Mutating a nanobody against the ribonuclease P protein component

The target was the protein component of ribonuclease P from Membranihabitans, or possibly one domain of it. Ribonuclease P trims the 5′ end of precursor tRNA.

The site centred on a sheet, flanked by helices and loops, where hydrophobic side chains lay among charged ones. The binder was a 120-residue nanobody, numbered here sequentially along its chain. All structures and effects on binding came from computation rather than measurement.

Target sequence: MNADFHFRKNEKLKDPSAIESLFENGRKVQHYPLLFIYGALPSTAETVEADYRCAFTVSKRKFRKATDRNRIKRLMREAYRLQKHLLYQNLQAQHISQMGIVVLYLGKEIPEYKVIFDSVNRFILKFSKP

Starting nanobody: QVQLQESGGGLVQPGGSLRLSCAASGSVISINVMGWYRQAPGKQREQVATIILEDLKFYADSVKGRFTISRDNAKNTVYLQMNSLKPEDTAVYYCNAPGDGGPDDDGESWGQGTQVTVSS

In silico complex, binder last:
């Protein structure tokens, strides 16, 4: 399998109604300092190809500087980017062909990258067994 | 491991109000994300409200404008203020928190539930 580590446009979750639906109806799992909210994407039932989309969120109230929020988002995005192929393999093995994911930072301080990387890994491993 | 205890349910007339409480004990980190669900007889459990941190609040369409989720971090407690209650709100209400983030603990925590009955 050729690993494409780019986080591409079709892997980004941008639709506001899809994001709102995930917050209202999605499954939630916490691997502190990250919260993962996930569920079905709004129907594009005509496509049969895998469709996995992810968004990254940092609270403006907890982190008032945009530079801090962007720094935390970059850490989350990088951790996801490097591990997403394992997630896709696990989801496909479970016959899950589509998923929307929102990753939200719960911490109070700017985190170390390793902590973020490990939390993303734990989320991915949730899907390694049926 | 988080332990959750609901309280505040009861019998109320249509248009009335109730305030549910969910006290969390154990892992304090797990209370950053808490939600309220409900299950009416013969129906699937549905999400009612979620609070993330102090200020991110989400509601099912059926309760928007009538229900308010809030938290008191000093007491490790989340509240659901339910106003303008309707018979359709009759259900067992459950408090929920995601797993506590341990490597071997992916399970959600649920309270035992509190009955809310809105007389028709």
């Amino acid at each position: 399998m050729n690993a494409d580590f780019h986080f591409r446009k079709n892997e980004k979750l941008k639709d506001p109604s899809a994001i709102e639906s995930l917050f209202e109806n999605g499954r939630k799992v916490q691997h502190y300092p990250l919260l993962f909210i996930y569920g079905a994407l709004p129907s594009t039932a005509e496509t049969v190809e895998a469709d996995y989309r992810c968004a990254f969120t940092v609270s403006k109230r907890k982190f008032r500087k945009a530079t801090d929020r962007n720094r935390i988002k970059r850490l989350m995005r990088e951790a996801y980017r490097l591990q997403k192929h394992l997630l896709y393999q696990n989801l496909q093995a479970q016959h899950i062909s589509q998923m929307g994911i929102v990753v939200l930072y719960l911490g109070k301080e700017i985190p170390e990258y390793k902590v973020i990387f490990d939390s993303v890994n734990r989320f991915i491993l949730k899907f390694s067994k049926p | 491991q988080v332990q959750l205890q609901e309280s505040g349910g009861g019998l109320v007339q249509p248009g009335g109000s109730l305030r549910l409480s969910c006290a969390a004990s154990g892992s304090v980190i797990s209370i950053n994300v808490m939600g309220w669900y409900r299950q009416a007889p013969g129906k699937q459990r549905e999400q009612v409200a979620t609070i993330i941190l102090e200020d991110l609040k989400f509601y099912a369409d059926s309760v928007k404008g009538r229900f308010t989720i809030s938290r008191d971090n000093a007491k490790n407690t989340v509240y659901l203020q339910m106003n303008s209650l309707k018979p359709e709100d009759t259900a067992v209400y459950y408090c929920n928190a995601p797993g506590d983030g341990g490597p071997d603990d992916d399970g959600e925590s649920w309270g035992q539930g509190t009955q809310v009955t809105v007389s028709s």

Each step mutated the best nanobody so far, called the reference, and was compared with it.

Step 1 combined I31V, L56M and D105E. Binder L56, in CDR2, only grazed target L104, while I31 and D105 had no steady contact. The combination was predicted to be beneficial and became the reference. M56 packed on target F23 and L104, whereas V31 and E105 made no lasting contact. Methionine's longer, flexible chain probably reached this hydrophobic patch better, although it was not tested alone.

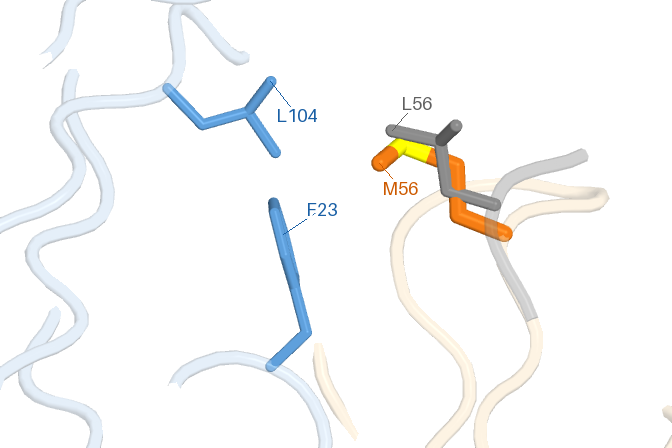
L56M beside target F23 and L104, with the old side chain gray, the new one orange and target residues blue. The close-ups each come from a single predicted structure, whose polar contacts are dashed; a bond that most other predictions lack is treated as absent in the text.

Step 2 made G99L and D104Y in CDR3. Binder G99 formed a backbone hydrogen bond with target Q30, and D104 had no steady partner. Predicted to be strongly beneficial, both mutations were carried forward. Y104 packed on target L125, while L99 merely brushed Q30. Binder N32 and the P98 backbone now hydrogen-bonded to Q30, and D100 formed a salt bridge with target R122. The gain may have reflected both new packing and a resettled loop.

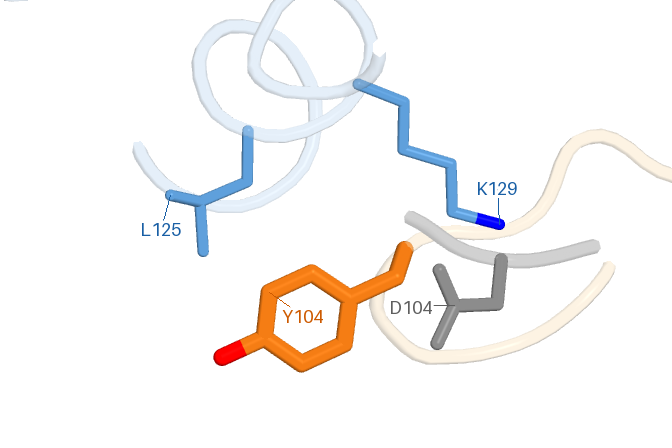
D104Y with target L125 and K129.

Step 3 tried D55E and D100N. Binder D55 formed a salt bridge with target R61, while D100 packed on target H31, hydrogen-bonded to the Y32 backbone and paired with R122. The predicted effect was neutral, so the reference stayed. Both salt bridges disappeared, but E55 hydrogen-bonded to target S59, and N100 kept its other contacts while adding a bond to Q30 and packing on Y32. These gains perhaps offset the losses.

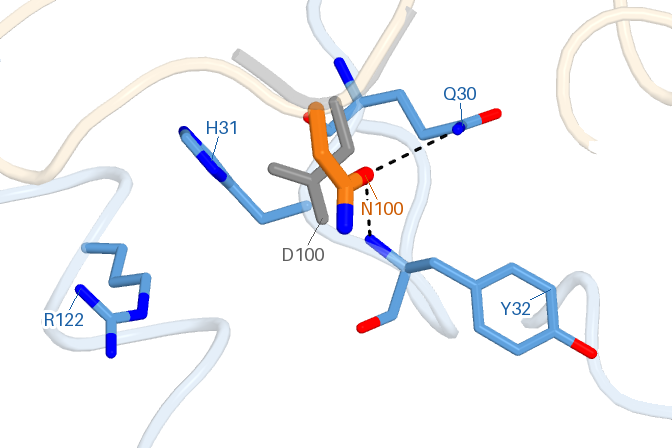
D100N among target Q30, H31, Y32 and R122.

Step 4 introduced T50I and F58L in CDR2, where T50 packed on target K28 and F58 on target F23 and E24. The pair was predicted to be strongly deleterious. I50 still met K28, but L58 lost E24, and the binder's framework residue Q47 left target N25 and G26 for the F23 backbone. The altered shapes apparently disturbed the fit against this helix.

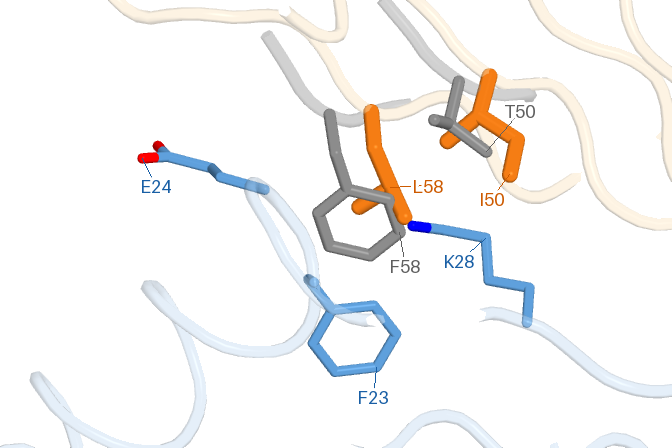
F58L and T50I with target F23, E24 and K28.

Step 5 paired F58M, at the residue lying against target F23 and E24, with Y104H, at the one touching target L125. The prediction was deleterious. M58 retained only F23, and the smaller, more polar H104 found no steady partner, so reduced packing at either position could have been responsible.

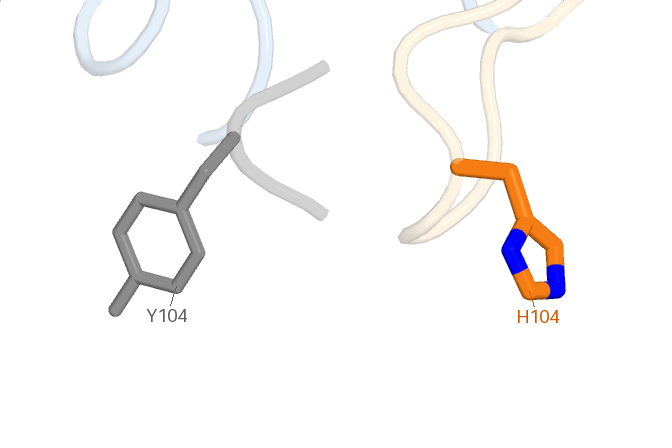
Y104H, with the old binder laid onto the new pose and no target residue near enough to draw.

Step 6 combined M56L and P103W. Binder M56 rested on target F23 and L104, and P103 skimmed target R122. A strongly deleterious effect was predicted. L56 again only grazed L104. W103 packed on target V29 and K126, but binder D100 lost its R122 salt bridge and D106 its packing on K126. The bulky ring may have displaced CDR3, compounding the loss of methionine.

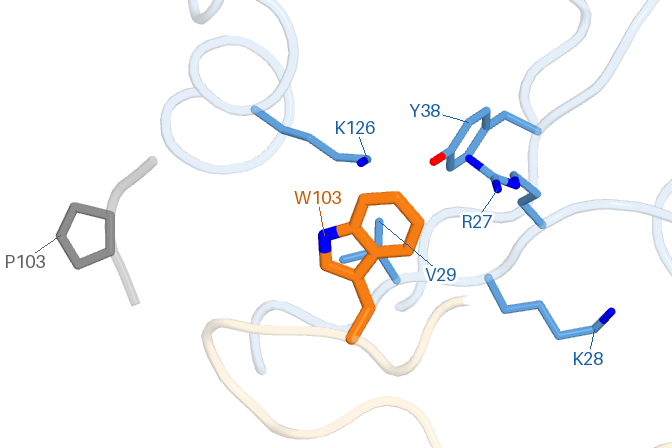
P103W with target R27, K28, V29, Y38 and K126, the old binder laid onto the new pose.

In step 7, P103A and Y104I replaced the proline near target R122 and the tyrosine on target L125. This was predicted to be deleterious. CDR3 rearranged, with I104 and G101 forming backbone hydrogen bonds to target K28 and Q30, respectively. The L125 contact vanished, as did binder N32's bond to Q30 and I52's packing on target L104. The new pairing along the strand seemingly did not repay those losses.

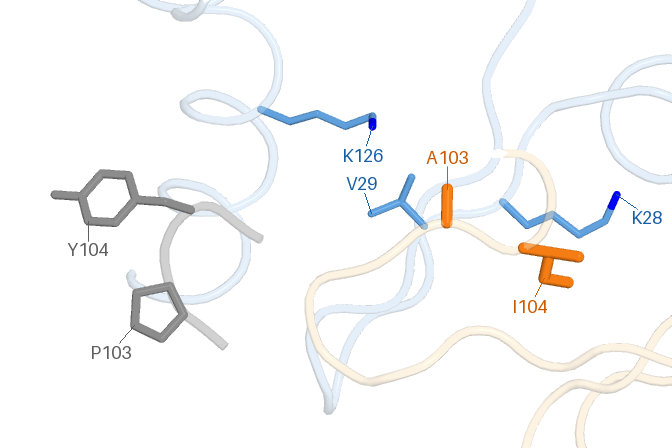
Y104I and P103A with target K28, V29 and K126, the old binder laid onto the new pose.

Step 8 made F58V and D100E. Binder F58 covered target F23 and E24, and D100 engaged target H31, Y32 and R122. The mutations were predicted to be deleterious, though both residues kept their partners. Binder Q47 moved from target N25 and G26 to the F23 and E24 backbones, and binder D61 approached the like-charged target E20, suggesting a less favorable seating on the helix.

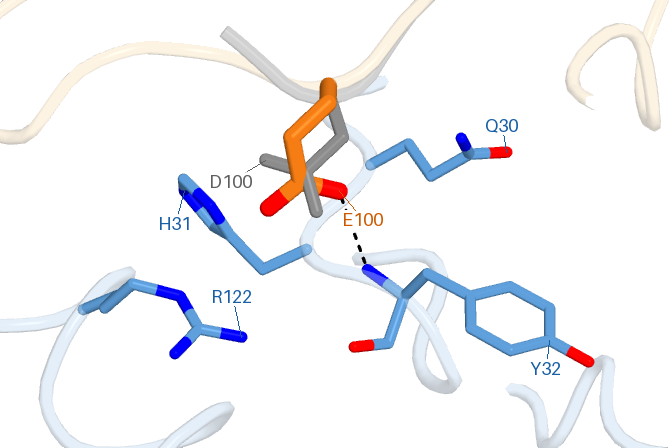
D100E with target Q30, H31, Y32 and R122.

Step 9 tested F58S and Y104W, replacing the rings on target F23 and E24 and on target L125. Together they were predicted to be neutral and were not kept. W104 preserved the L125 packing. S58 still touched F23 and E24 and added a hydrogen bond to the F23 backbone, which may have compensated for the missing ring.

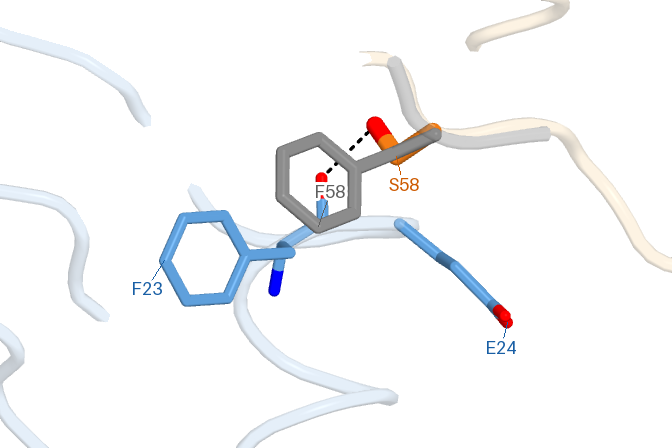
F58S beside target F23 and E24.

Step 10 introduced F58Y, opposite target F23 and E24, and D100F, opposite target H31, Y32 and R122. The predicted outcome was strongly deleterious. F100 could neither hydrogen-bond through its side chain nor pair with a charge, and it kept only packing on Y32. Y58 reached target E20, while binder K64 lost its salt bridge to that residue and Q47 its bond to target G26. Lost polar contacts were the likely cost.

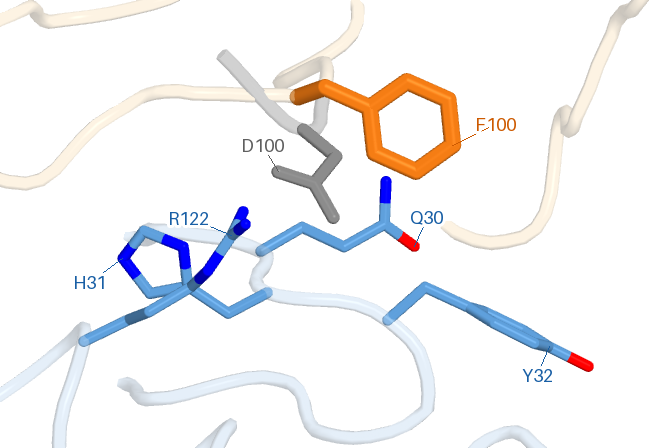
D100F with target Q30, H31, Y32 and R122.

Step 11 combined D55N and F58I. Binder D55 paired with target R61, and F58 lay on target F23 and E24. These mutations were predicted to be deleterious. The uncharged N55 kept its packing but lost the salt bridge. I58 kept both partners, yet binder Q47 and D61 shifted as in step 8. Since step 3 had tolerated losing the same bridge, that shift was a plausible contributor.

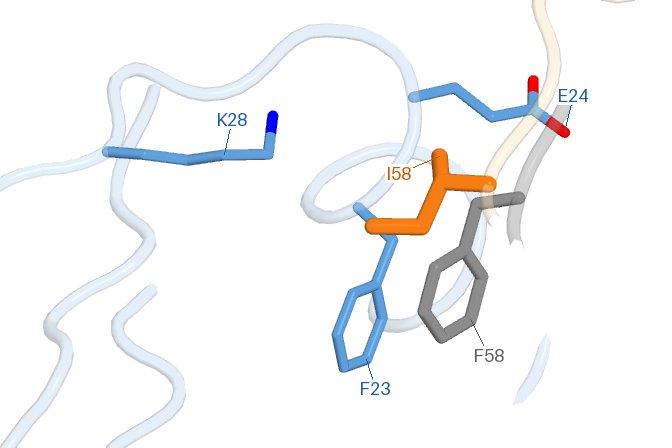
F58I with target F23, E24 and K28.

Step 12 made F58V, G101D and P103R. Binder F58 packed on target F23 and E24, while G101 and P103 lightly touched target Q30 and R122, respectively. The set was predicted to be strongly deleterious. V58 kept its partners, but the Q47 and D61 shift recurred. D101 had no steady contact, and R103 only skimmed R122. Replacing both glycine and proline may also have upset the loop's shape.

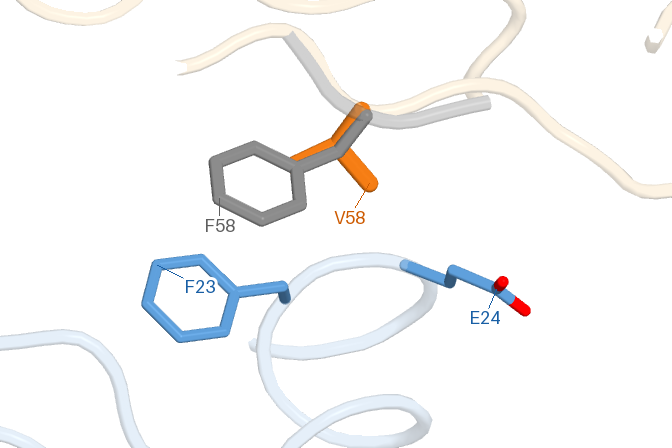
F58V beside target F23 and E24.

Step 13 tried S30G in CDR1 and G102T in CDR3. Binder S30 had no steady contact, and G102 brushed target H31 and R122. The pair was predicted to be beneficial and became the reference. The G30 backbone hydrogen-bonded to target Q30, perhaps helped by glycine's flexibility, while T102 only grazed H31. Binder D100 gained a bond to Q30 and packing on target Y32, which apparently helped outweigh the loss of its R122 salt bridge and of P98's bond to Q30.

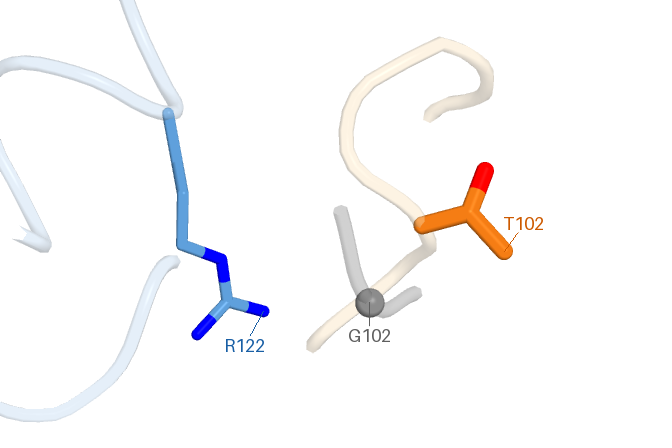
G102T with target R122.

Step 14 introduced G30N and T50R. Binder G30 bonded through its backbone to target Q30, and T50 packed on target K28. The prediction was deleterious, despite added contacts. N30 kept the bond and touched target Y32, and R50 hydrogen-bonded to the backbones of target F23, E24 and G26. However, R50 brought positive charge close to K28, and binder Q47 lost target N25 and G26, so repulsion and crowding were plausible causes.

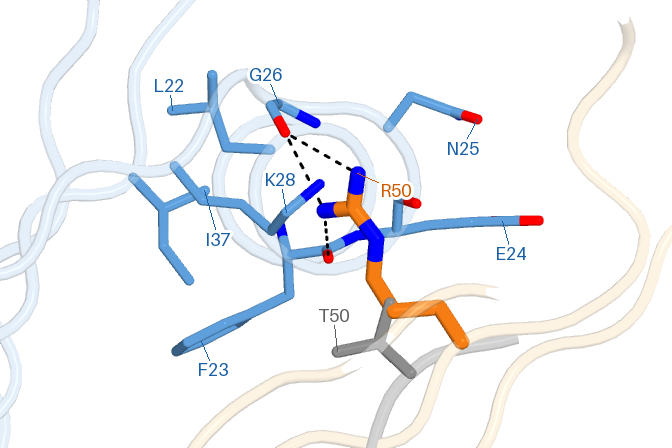
T50R among target L22, F23, E24, N25, G26, K28 and I37.

Step 15 combined I52L, F58E and D106E. Binder I52 packed on target F23, L35 and L104, F58 on F23 and E24, and D106 on V29 while pairing with K126. The combination was predicted to be strongly deleterious. No reliable binding arrangement emerged, so contacts could not explain the result, although a glutamate beside target E24 might have been repelled.

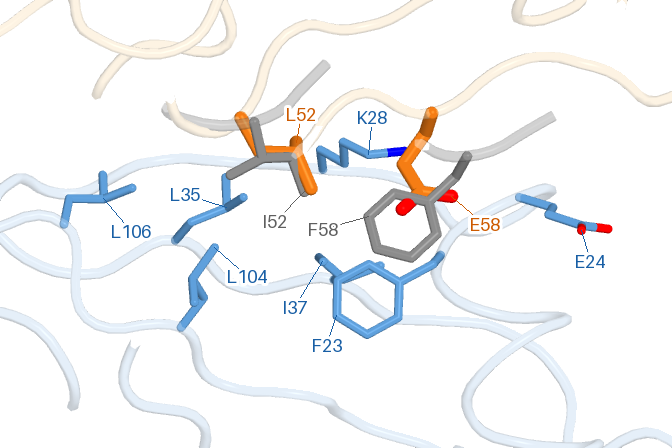
I52L and F58E with target F23, E24, K28, L35, I37, L104 and L106.

Step 16 made N32T and L53H. Binder N32 hydrogen-bonded to target Q30, and both residues packed on target L106, with L53 also touching K62. A strongly deleterious effect was predicted. The packing partners remained and binder E54 gained a salt bridge with K62, but the shorter T32 lost the Q30 bond. The polar H53 may also have suited L106 less well than leucine had.

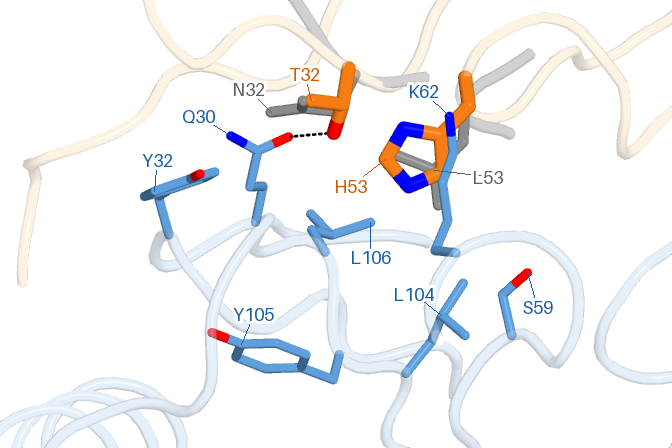
L53H and N32T with target Q30, Y32, S59, K62, L104, Y105 and L106.

Step 17 tested T50S, I52P and Y104W. Binder T50 met target K28, I52 covered target F23, L35 and L104, and Y104 by now only brushed target S128. These were predicted to be strongly deleterious. S50 lost steady contact, P52 retained only F23, W104 made glancing contacts, and binder N32 lost its Q30 bond. Because Y104W had been part of a neutral pair, the thinner CDR2 packing was the likelier cause.

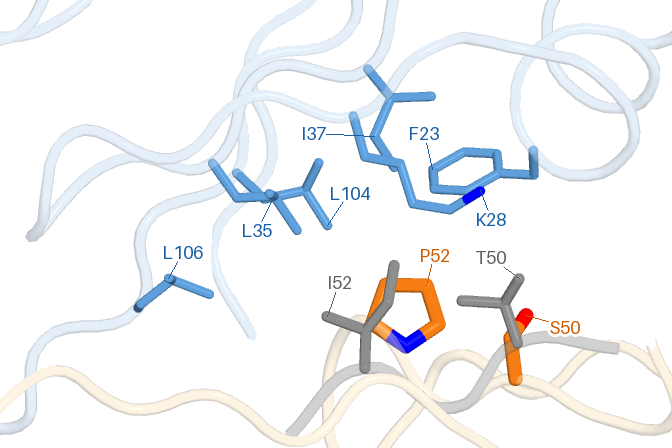
I52P and T50S with target F23, K28, L35, I37, L104 and L106.

Step 18 introduced D100H and G101L. Binder D100 hydrogen-bonded to target Q30 and the Y32 backbone and packed on H31 and Y32, while the G101 backbone bonded to target R122. The pair was predicted to be strongly deleterious. H100 kept only packing on Y32, L101 packed on H31, and binder D106 left target V29. As with D100F, a ring seemed a poor substitute for a small hydrogen-bonding side chain.

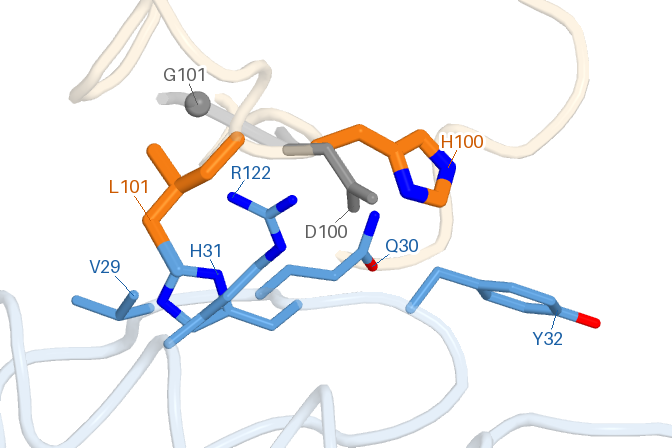
D100H and G101L with target V29, Q30, H31, Y32 and R122.

The best design overall came from step 13 and carried S30G, I31V, L56M, G99L, G102T, D104Y and D105E. Its interface was modelled with confidence, and together these mutations were predicted to be strongly beneficial relative to the start.

Final nanobody: QVQLQESGGGLVQPGGSLRLSCAASGSVIGVNVMGWYRQAPGKQREQVATIILEDMKFYADSVKGRFTISRDNAKNTVYLQMNSLKPEDTAVYYCNAPLDGTPYEDGESWGQGTQVTVSS

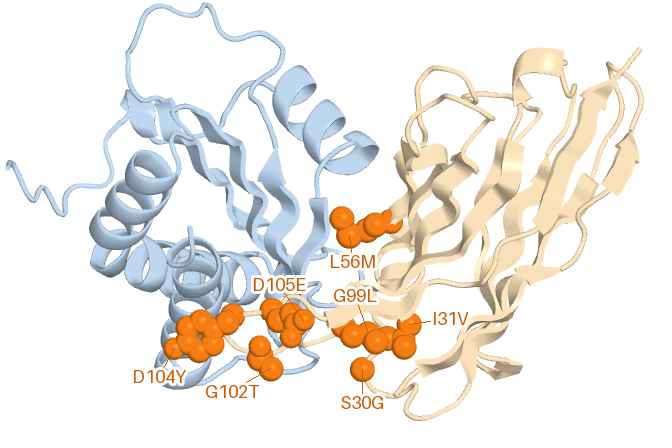
The final complex, with the target pale blue, the binder pale orange and side chains that differ from the start as orange spheres.

Because mutations came in groups, the preferences at individual positions remained inferences. The predictions favored hydrophobic cover for target F23, L35, L104 and L106, supplied by binder V33, I52, L53 and M56. They favored phenylalanine at binder position 58, with serine a possible alternative, and threonine at 50 against target K28, leaving binder Q47 bonded to target N25 and G26.

Around target Q30, H31 and Y32, they favored hydrogen bonds from binder G30, N32 and a small polar residue at 100, either aspartate or perhaps asparagine. In CDR3 they also favored keeping G101, P103 and a large aromatic residue at 104. Binder E54 and D55 paired with target R61, D106 with target K126, and K64 with target E20 and E24, though not every salt bridge appeared essential.

The predictions argued against rings at binder position 100, branched aliphatic residues at 58, positive charge beside target K28 and reduced packing at 52 or 56. New contacts were generally not favored when they displaced established ones.